Edits to a minibinder against a Rosoideae F-box protein

The target is an F-box protein from Rosoideae, possibly a single domain of it.

Target sequence: MSKGKGEEAIIQRREKFSWSIDPNAYSRSLFLCLAEYEDYGMVSYSILSVKLRDLFSYAGYFQKPQLQLQQVRKFSGNNLPFFLGCGVWRSNILLGGGTEPRYDHGPYANQPVMGYFHHHPARQIYCFDKHTNEFPLKEMLRGNVQPLLVELDDKLYALGKSVTGASFEVFDPNDNEWSSLPYPRVDCLSYPFAIRDRWAIYDQYFAVAGRRILVSDGIASYWFDTADPKQGWRGLDEFPFMGSTVVVDDGEQFVLFVFKPSDFDVPHISVHLISYDFEYIKRDYSHVSLPLDFPKCCPGYLGDLPLSNHTLVHVGDKIVCLLVSSEQKWTFMCVAFQFIVNGGDEALPPLIIKFLPRSVLVDECIDMDMASSAGQMLGAFLL

Starting minibinder sequence: DEAKEFFLFLLVQYAKFPRQRKWLLKELIRFAKENGIKVTVEEIEKAGENRENVIELAKKVLESS

Modelled complex:
Amino acid sequence: MSKGKGEEAIIQRREKFSWSIDPNAYSRSLFLCLAEYEDYGMVSYSILSVKLRDLFSYAGYFQKPQLQLQQVRKFSGNNLPFFLGCGVWRSNILLGGGTEPRYDHGPYANQPVMGYFHHHPARQIYCFDKHTNEFPLKEMLRGNVQPLLVELDDKLYALGKSVTGASFEVFDPNDNEWSSLPYPRVDCLSYPFAIRDRWAIYDQYFAVAGRRILVSDGIASYWFDTADPKQGWRGLDEFPFMGSTVVVDDGEQFVLFVFKPSDFDVPHISVHLISYDFEYIKRDYSHVSLPLDFPKCCPGYLGDLPLSNHTLVHVGDKIVCLLVSSEQKWTFMCVAFQFIVNGGDEALPPLIIKFLPRSVLVDECIDMDMASSAGQMLGAFLL
Amino acid sequence: DEAKEFFLFLLVQYAKFPRQRKWLLKELIRFAKENGIKVTVEEIEKAGENRENVIELAKKVLESS
């Protein structure tokens, strides 16, 4: 009798956890923004897409499916800023900021000198609808290199990296104006303090949970409530995160996924729980272990090198996709899983994970004879 | 010092993206020379080996006059 109650609840939870994904229920597409940096100041930015229904149509296949990415937009040249940031606002793809290229203006000025970087961050934002139509957006007040660009409550937030001229700004479409916001403080923990100005020396990691923006330098983290900007940035003691992130609202709390770089053991995704008011944080609640043969399935992915071409995206229905790129050509491994946070049933694991079949995504527009070295994956978005 | 901060941004890109190090090394050296930042090729290449070496070079650059 007592066994039947506990086992019936377990069976009901298993039966609710779906392996049967109906691809036709997914009308949106996954968009990828890529940058390729080449010698002589040449840079290419590509926006690629794949329909979710196509991504999920191979569920149950024995072999890994190979899907062609559709090129939505590509632009290249030696006049484009390097290190653009990317984001989405009003269902439009944004590529913005960066640092302007520089050319030798001497007596040989008609011969471009490639590989220059302008030390002034750029202010412009390129804005595209999903049909590749470009339209104007007012320039930021200050230039930002690889800014976080995120929509919250119909406003666009731009948070620059902690380099020269970095700023935090908000665009209000009702005013058609950018406004300054307080930049995150860099006087974090002071030991060992070789690294106390980390924003300038080290990378910055971002996450967005509800109306709050989280920033981490790998040692400390801070959050900003866009609904209450007067509070400024507030610290999250002892919760630094490093890597690509995605936050999923599971209806009871925020679930933060962090993909750590491979300078550790086998690559994995750490999972953290954050209450809606940020008063309760359960660090390292669980982990999603990636298969040990993961490097063998994506040629040139895992050598003795840092894993820097990766991103996490939530594609709906508590399905998270990890996208990881190959170096020799733009092929991407897509590792997708659906999750359920166990709400206290001790007979079940804390986090229930079911992997979908892995996919390989191929950029159909890459010229095999002209393939560049590895670039940057700027971001991935569901539109 | 804006030049030093941007040099450090490029150095972080050098460390994070090993396959782009050939062109980033050229740019780091060129940028350093143009802006009076005293670094050697050997110091930049050592920074590519691990995070601690990036931090050591960054301190040297930030503390130089």

All structures and binding outcomes here are computer predictions, not measurements.

The first design carries p.Glu34Asp in binder helix 2, and predicted affinity is essentially unchanged. Glu34 forms a salt bridge with target Arg102, whereas the shorter aspartate rests against target Tyr116. The new contact may offset the lost one, or the bridge may contribute little. The starting sequence remains the current lead.

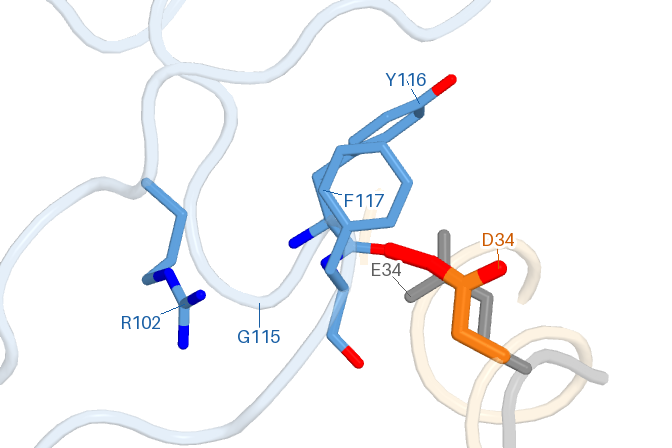
Binder edit p.Glu34Asp, with the old side chain in gray, the new one in orange, and target residues including Arg102 and Tyr116 in blue. Here and below, any dashes link polar atoms that lie close in one sampled model; the description keeps to bonds found in a majority of the models.

Together, p.Phe6Asn and p.Leu10Val in helix 1 are expected to hurt binding. In the current lead, Phe6 lies against target Thr99 and Phe117, and Leu10 against target Phe83 and Phe117. The variant cannot be placed reliably. Smaller or more polar side chains probably cover this aromatic patch less well, though the two effects cannot be separated.

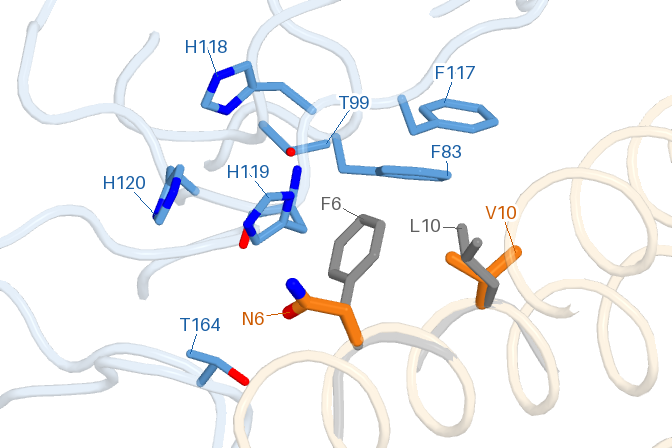
Edits p.Phe6Asn and p.Leu10Val, overlaid on the earlier pose near target Phe83, Thr99 and Phe117.

A design with p.Leu10Lys and p.Lys59Leu is less likely to bind, by the model. Its pose is uncertain. Lys59, in helix 4, has no consistent target contact to lose, so the likelier cause is the charge that Lys10 would bring to the rings of target Phe83 and Phe117.

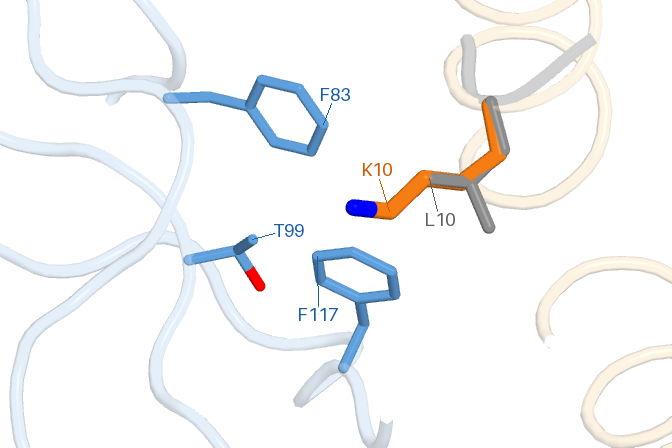
Edit p.Leu10Lys, overlaid on the earlier pose near target Phe83 and Phe117.

With p.Trp23Gly in helix 2, predicted affinity falls. The tryptophan meets target Tyr37, Phe82 and Phe117, and without it no dependable binding mode emerges. Glycine removes a broad nonpolar surface from this aromatic cluster and may also loosen the helix.

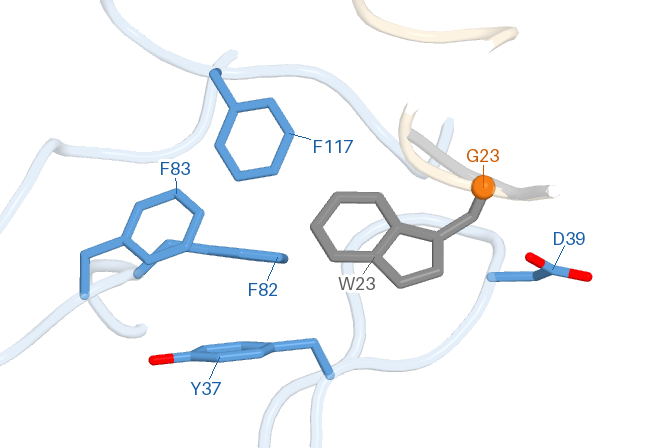
Edit p.Trp23Gly, overlaid on the earlier pose near target Tyr37, Phe82 and Phe117.

Combining p.Phe6Thr with p.Arg51Gly gives what is expected to be a weaker binder. Its placement is unresolved. Arg51, in helix 4, only grazes target Met242, which points to the loss of the ring beside target Phe117, although a glycine within a helix could also cost stability.

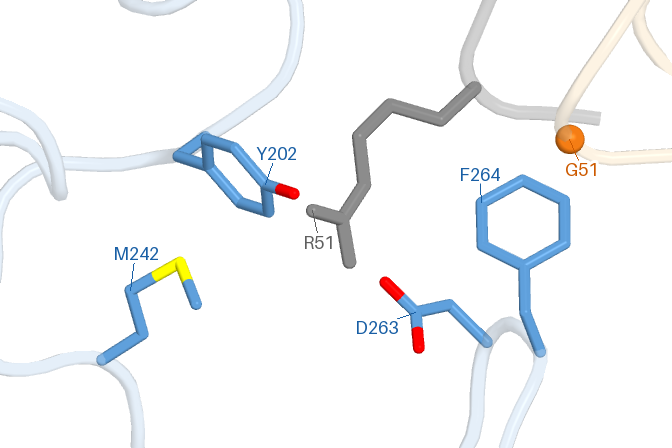
Edit p.Arg51Gly, with target residues including Tyr202 and Met242.

Predicted affinity also falls when p.Phe6Thr is paired with p.Arg19Tyr. Arg19, in helix 2, contacts target Ala374, while the tyrosine's partners cannot be assigned with confidence. The recurring loss of binder Phe6 suggests that its ring matters, without clearing the accompanying edits.

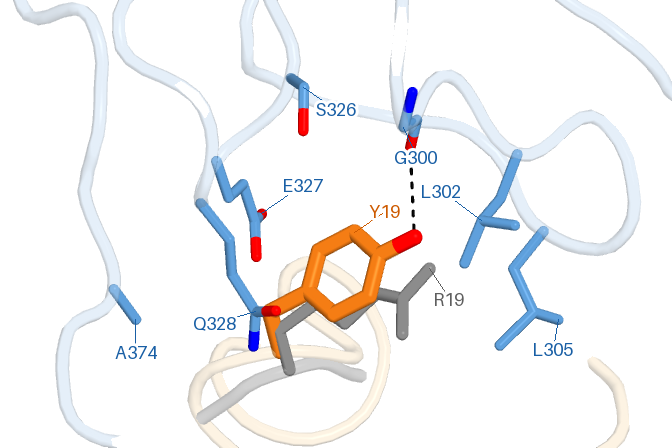
Edit p.Arg19Tyr, with target residues including Leu305, Glu327 and Ala374.

The next design introduces p.Asp1Met at the N-terminus and p.Leu8Val in helix 1, and predicted affinity rises. Neither original residue touches the target consistently. In a shifted pose, Met1 reaches target His119, Pro121, Val145 and Thr164, and Val8 meets target Val163. Binder Ala3 also gains target His119. Wider nonpolar coverage is a plausible reason, though neither edit can be credited alone. This design becomes the current lead.

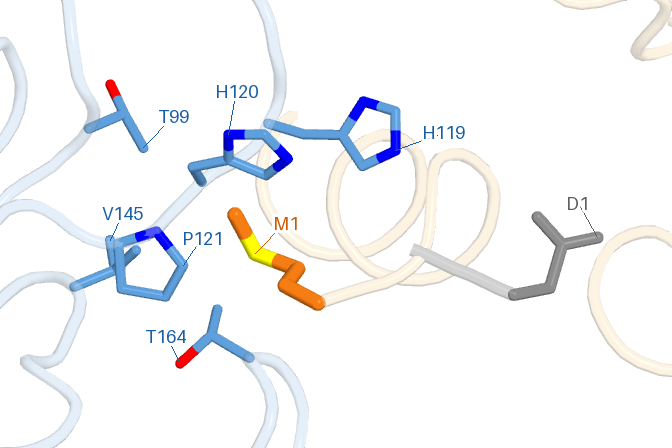
Edit p.Asp1Met, with the old binder overlaid on the new pose near target His119, Pro121, Val145 and Thr164.

Adding p.Val54Thr in helix 4 is expected to help. Valine only brushes target Leu305, whereas threonine, similar in size but more polar, settles against target Tyr202. Binder Pro18 picks up target Leu305, and these gains appear to outweigh a lost salt bridge between binder Arg51 and target Asp304. The edit is carried forward.

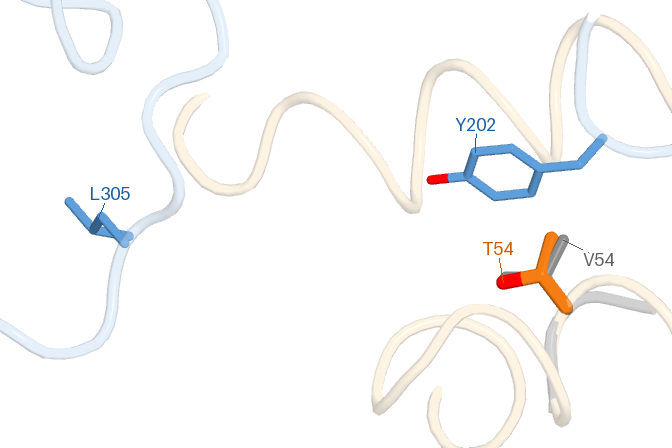
Edit p.Val54Thr, with target Tyr202 and Leu305.

In the loop between helices 1 and 2, p.Phe17Asp makes binding less likely, by the model. The phenylalanine lies across target Ser308 and Gln376, while aspartate scarcely reaches target Gly375. Binder Pro18 also loses target Leu305. Although the ring's partners are polar, a short, charged side chain apparently cannot replace its surface.

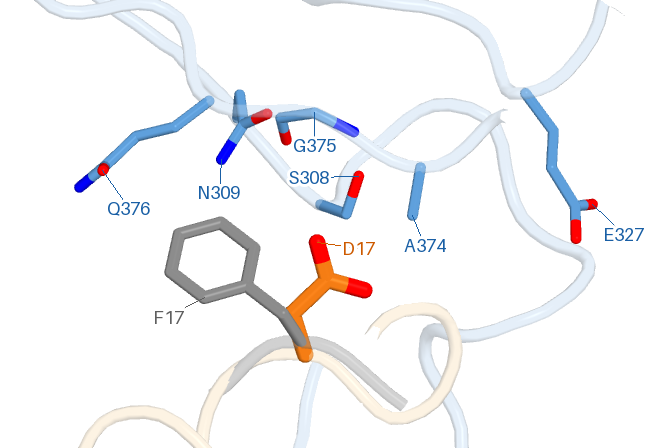
Edit p.Phe17Asp, with target residues including Ser308, Gly375 and Gln376.

The design bearing p.Phe9Ala and p.Arg19His is expected to be a far weaker binder. In the current lead, Phe9 of helix 1 sits among target Phe83, Val145, Gln146 and Thr164. Binder Arg19 contacts target Leu305, Glu327 and Ala374 and hydrogen bonds to target Ser373. The variant has no well-defined pose. Alanine probably leaves a cavity and histidine lacks arginine's reach, but their shares of the loss are unknown.

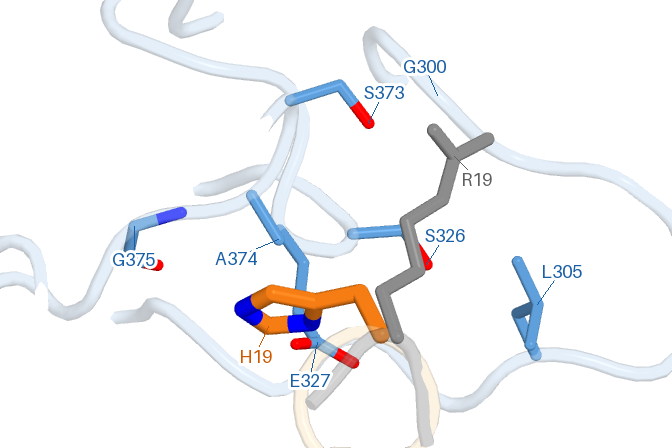
Edit p.Arg19His, overlaid on the earlier pose near target Leu305, Glu327, Ser373 and Ala374.

The pair p.Phe6Trp and p.Glu34Gln is expected to hurt. Tryptophan keeps target Thr99 and touches target Val145, but gives up target Phe117 and His119, and binder Met1, Ala3 and Trp23 also lose contacts. Neutral Gln34 drops the salt bridge to target Arg102. Since aspartate gives up that bridge with no evident penalty in the first design, a poor fit of the larger ring is the likelier explanation.

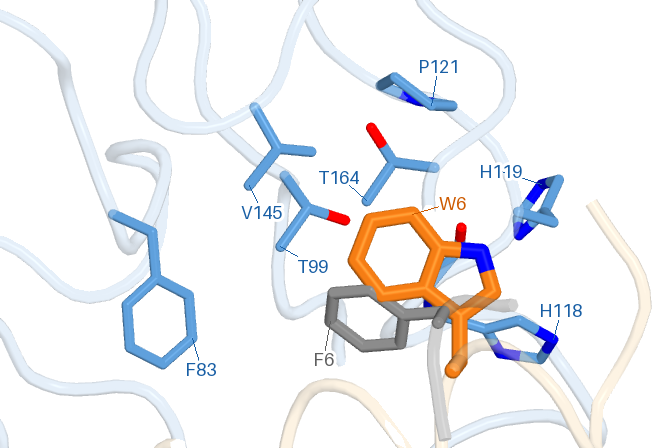
Edit p.Phe6Trp, with target residues including Thr99, His119 and Val145.

Predicted affinity falls with p.Glu27Val in helix 2. Both side chains contact target Phe117, so the local contacts do not explain the result. Elsewhere, binder Met1 loses target Val145 and binder Glu34 loses its bridge to target Arg102, perhaps because the branched valine disturbs how the helix sits.

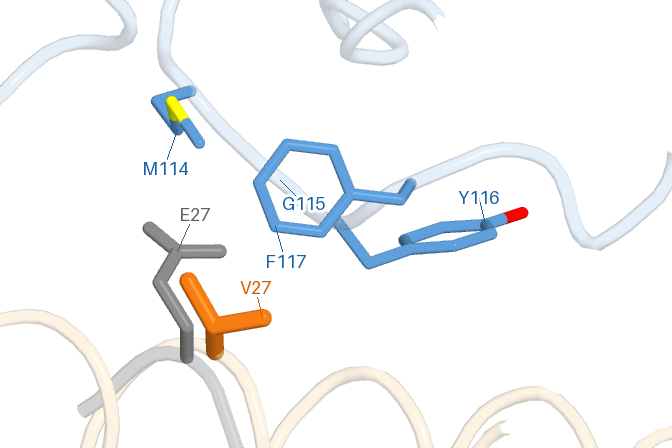
Edit p.Glu27Val, with target Met114, Gly115, Tyr116 and Phe117.

With p.Lys4His in helix 1, the design is more likely to bind, by the model. Neither residue engages the target steadily. A hydrogen bond appears between binder Arg30 and the backbone of target Met114, but the contacts offer no direct explanation. His4 joins the current lead.

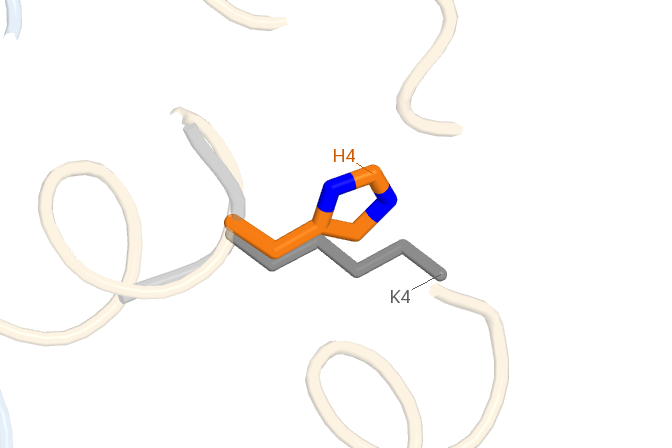
Edit p.Lys4His, with no target residue near enough to be drawn.

A design adding p.Leu28Met in helix 2 and p.Ile55Val in helix 4 is expected to be a stronger binder. Position 28 has no regular target partner before or after, and position 55 stays against target Tyr202. Binder Leu24 and Phe31 gain target Phe117, and binder Phe6 gains target His118, while binder Phe9 and Arg19 lose some contact. Subtle repacking may be responsible, with neither edit isolated. Both are retained.

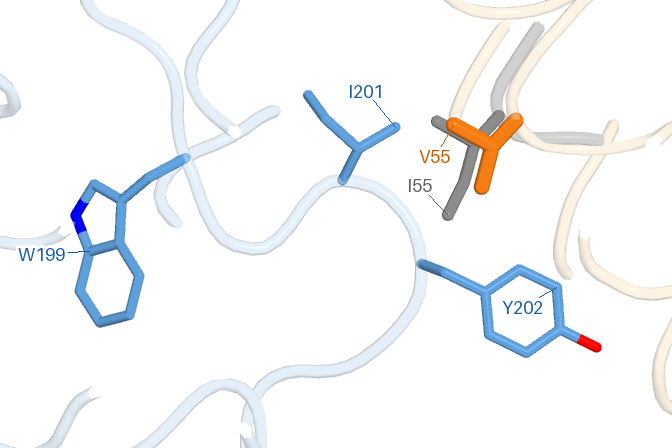
Edit p.Ile55Val, with target Trp199, Ile201 and Tyr202.

With p.Pro18Ala and p.Arg51Leu, predicted affinity falls sharply. Pro18, at the start of helix 2, nestles against target Tyr301 and Leu305, whereas alanine only skims target Glu327. Leu51 keeps contact with target Tyr202 but cannot form arginine's salt bridge to target Asp203. The pose shifts, and binder Met1 leaves target His119, Pro121 and Val145. New contacts from binder Glu2 and Glu5 to target Thr164 apparently do not compensate. Either edit could drive the loss.

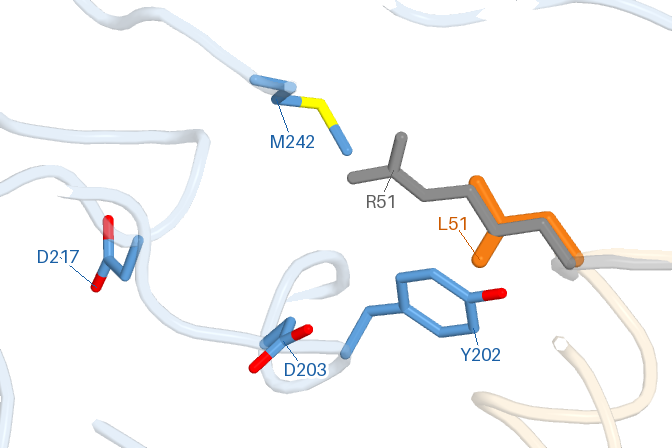
Edit p.Arg51Leu, with target residues including Tyr202 and Asp203.

The best design overall carries p.Asp1Met, p.Lys4His, p.Leu8Val, p.Leu28Met, p.Val54Thr and p.Ile55Val. It is expected to be a far stronger binder than the starting sequence, and its interface is modelled with confidence.

Final sequence: MEAHEFFVFLLVQYAKFPRQRKWLLKEMIRFAKENGIKVTVEEIEKAGENRENTVELAKKVLESS

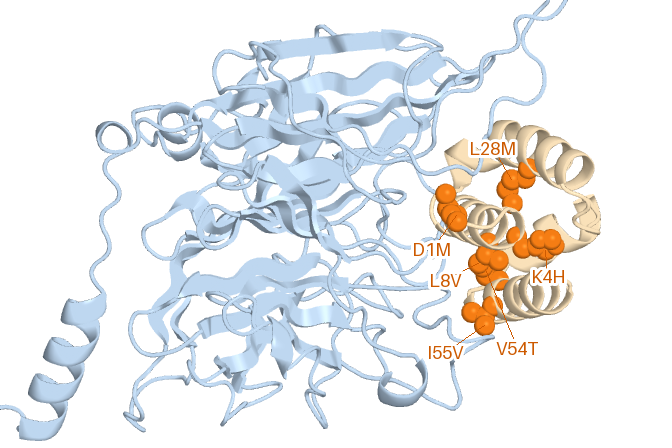
The final complex, with the target in pale blue, the binder in pale orange, and side chains that differ from the start as orange spheres.

The predictions favor a binder that covers the target's nonpolar surface around Tyr37, Phe83, Phe117 and Val145 with large hydrophobic side chains: phenylalanine at binder positions 6 and 9, leucine at 10 and tryptophan at 23. Binder Met1 and Val8 extend this coverage toward target Pro121 and Val163. At the turn between helices, the favored binder residues are Phe17 against target Ser308 and Gln376, Pro18 against target Tyr301 and Leu305, and the long Arg19 beside target Glu327. In helix 4, the compact Thr54 and Val55 suit target Tyr202, while a positive charge at binder position 51 complements target Asp203.

Single edits support binder His4, Phe17, Trp23, Glu27 and Thr54 over the alternatives tried, while the other preferences rest on paired edits. Position 34 tolerates aspartate in the starting design. The predictions disfavor shrinking the binder's aromatic anchors, enlarging Phe6 to tryptophan, placing charge at 10 or 17, putting valine at 27, and giving up Pro18 and Arg51 together.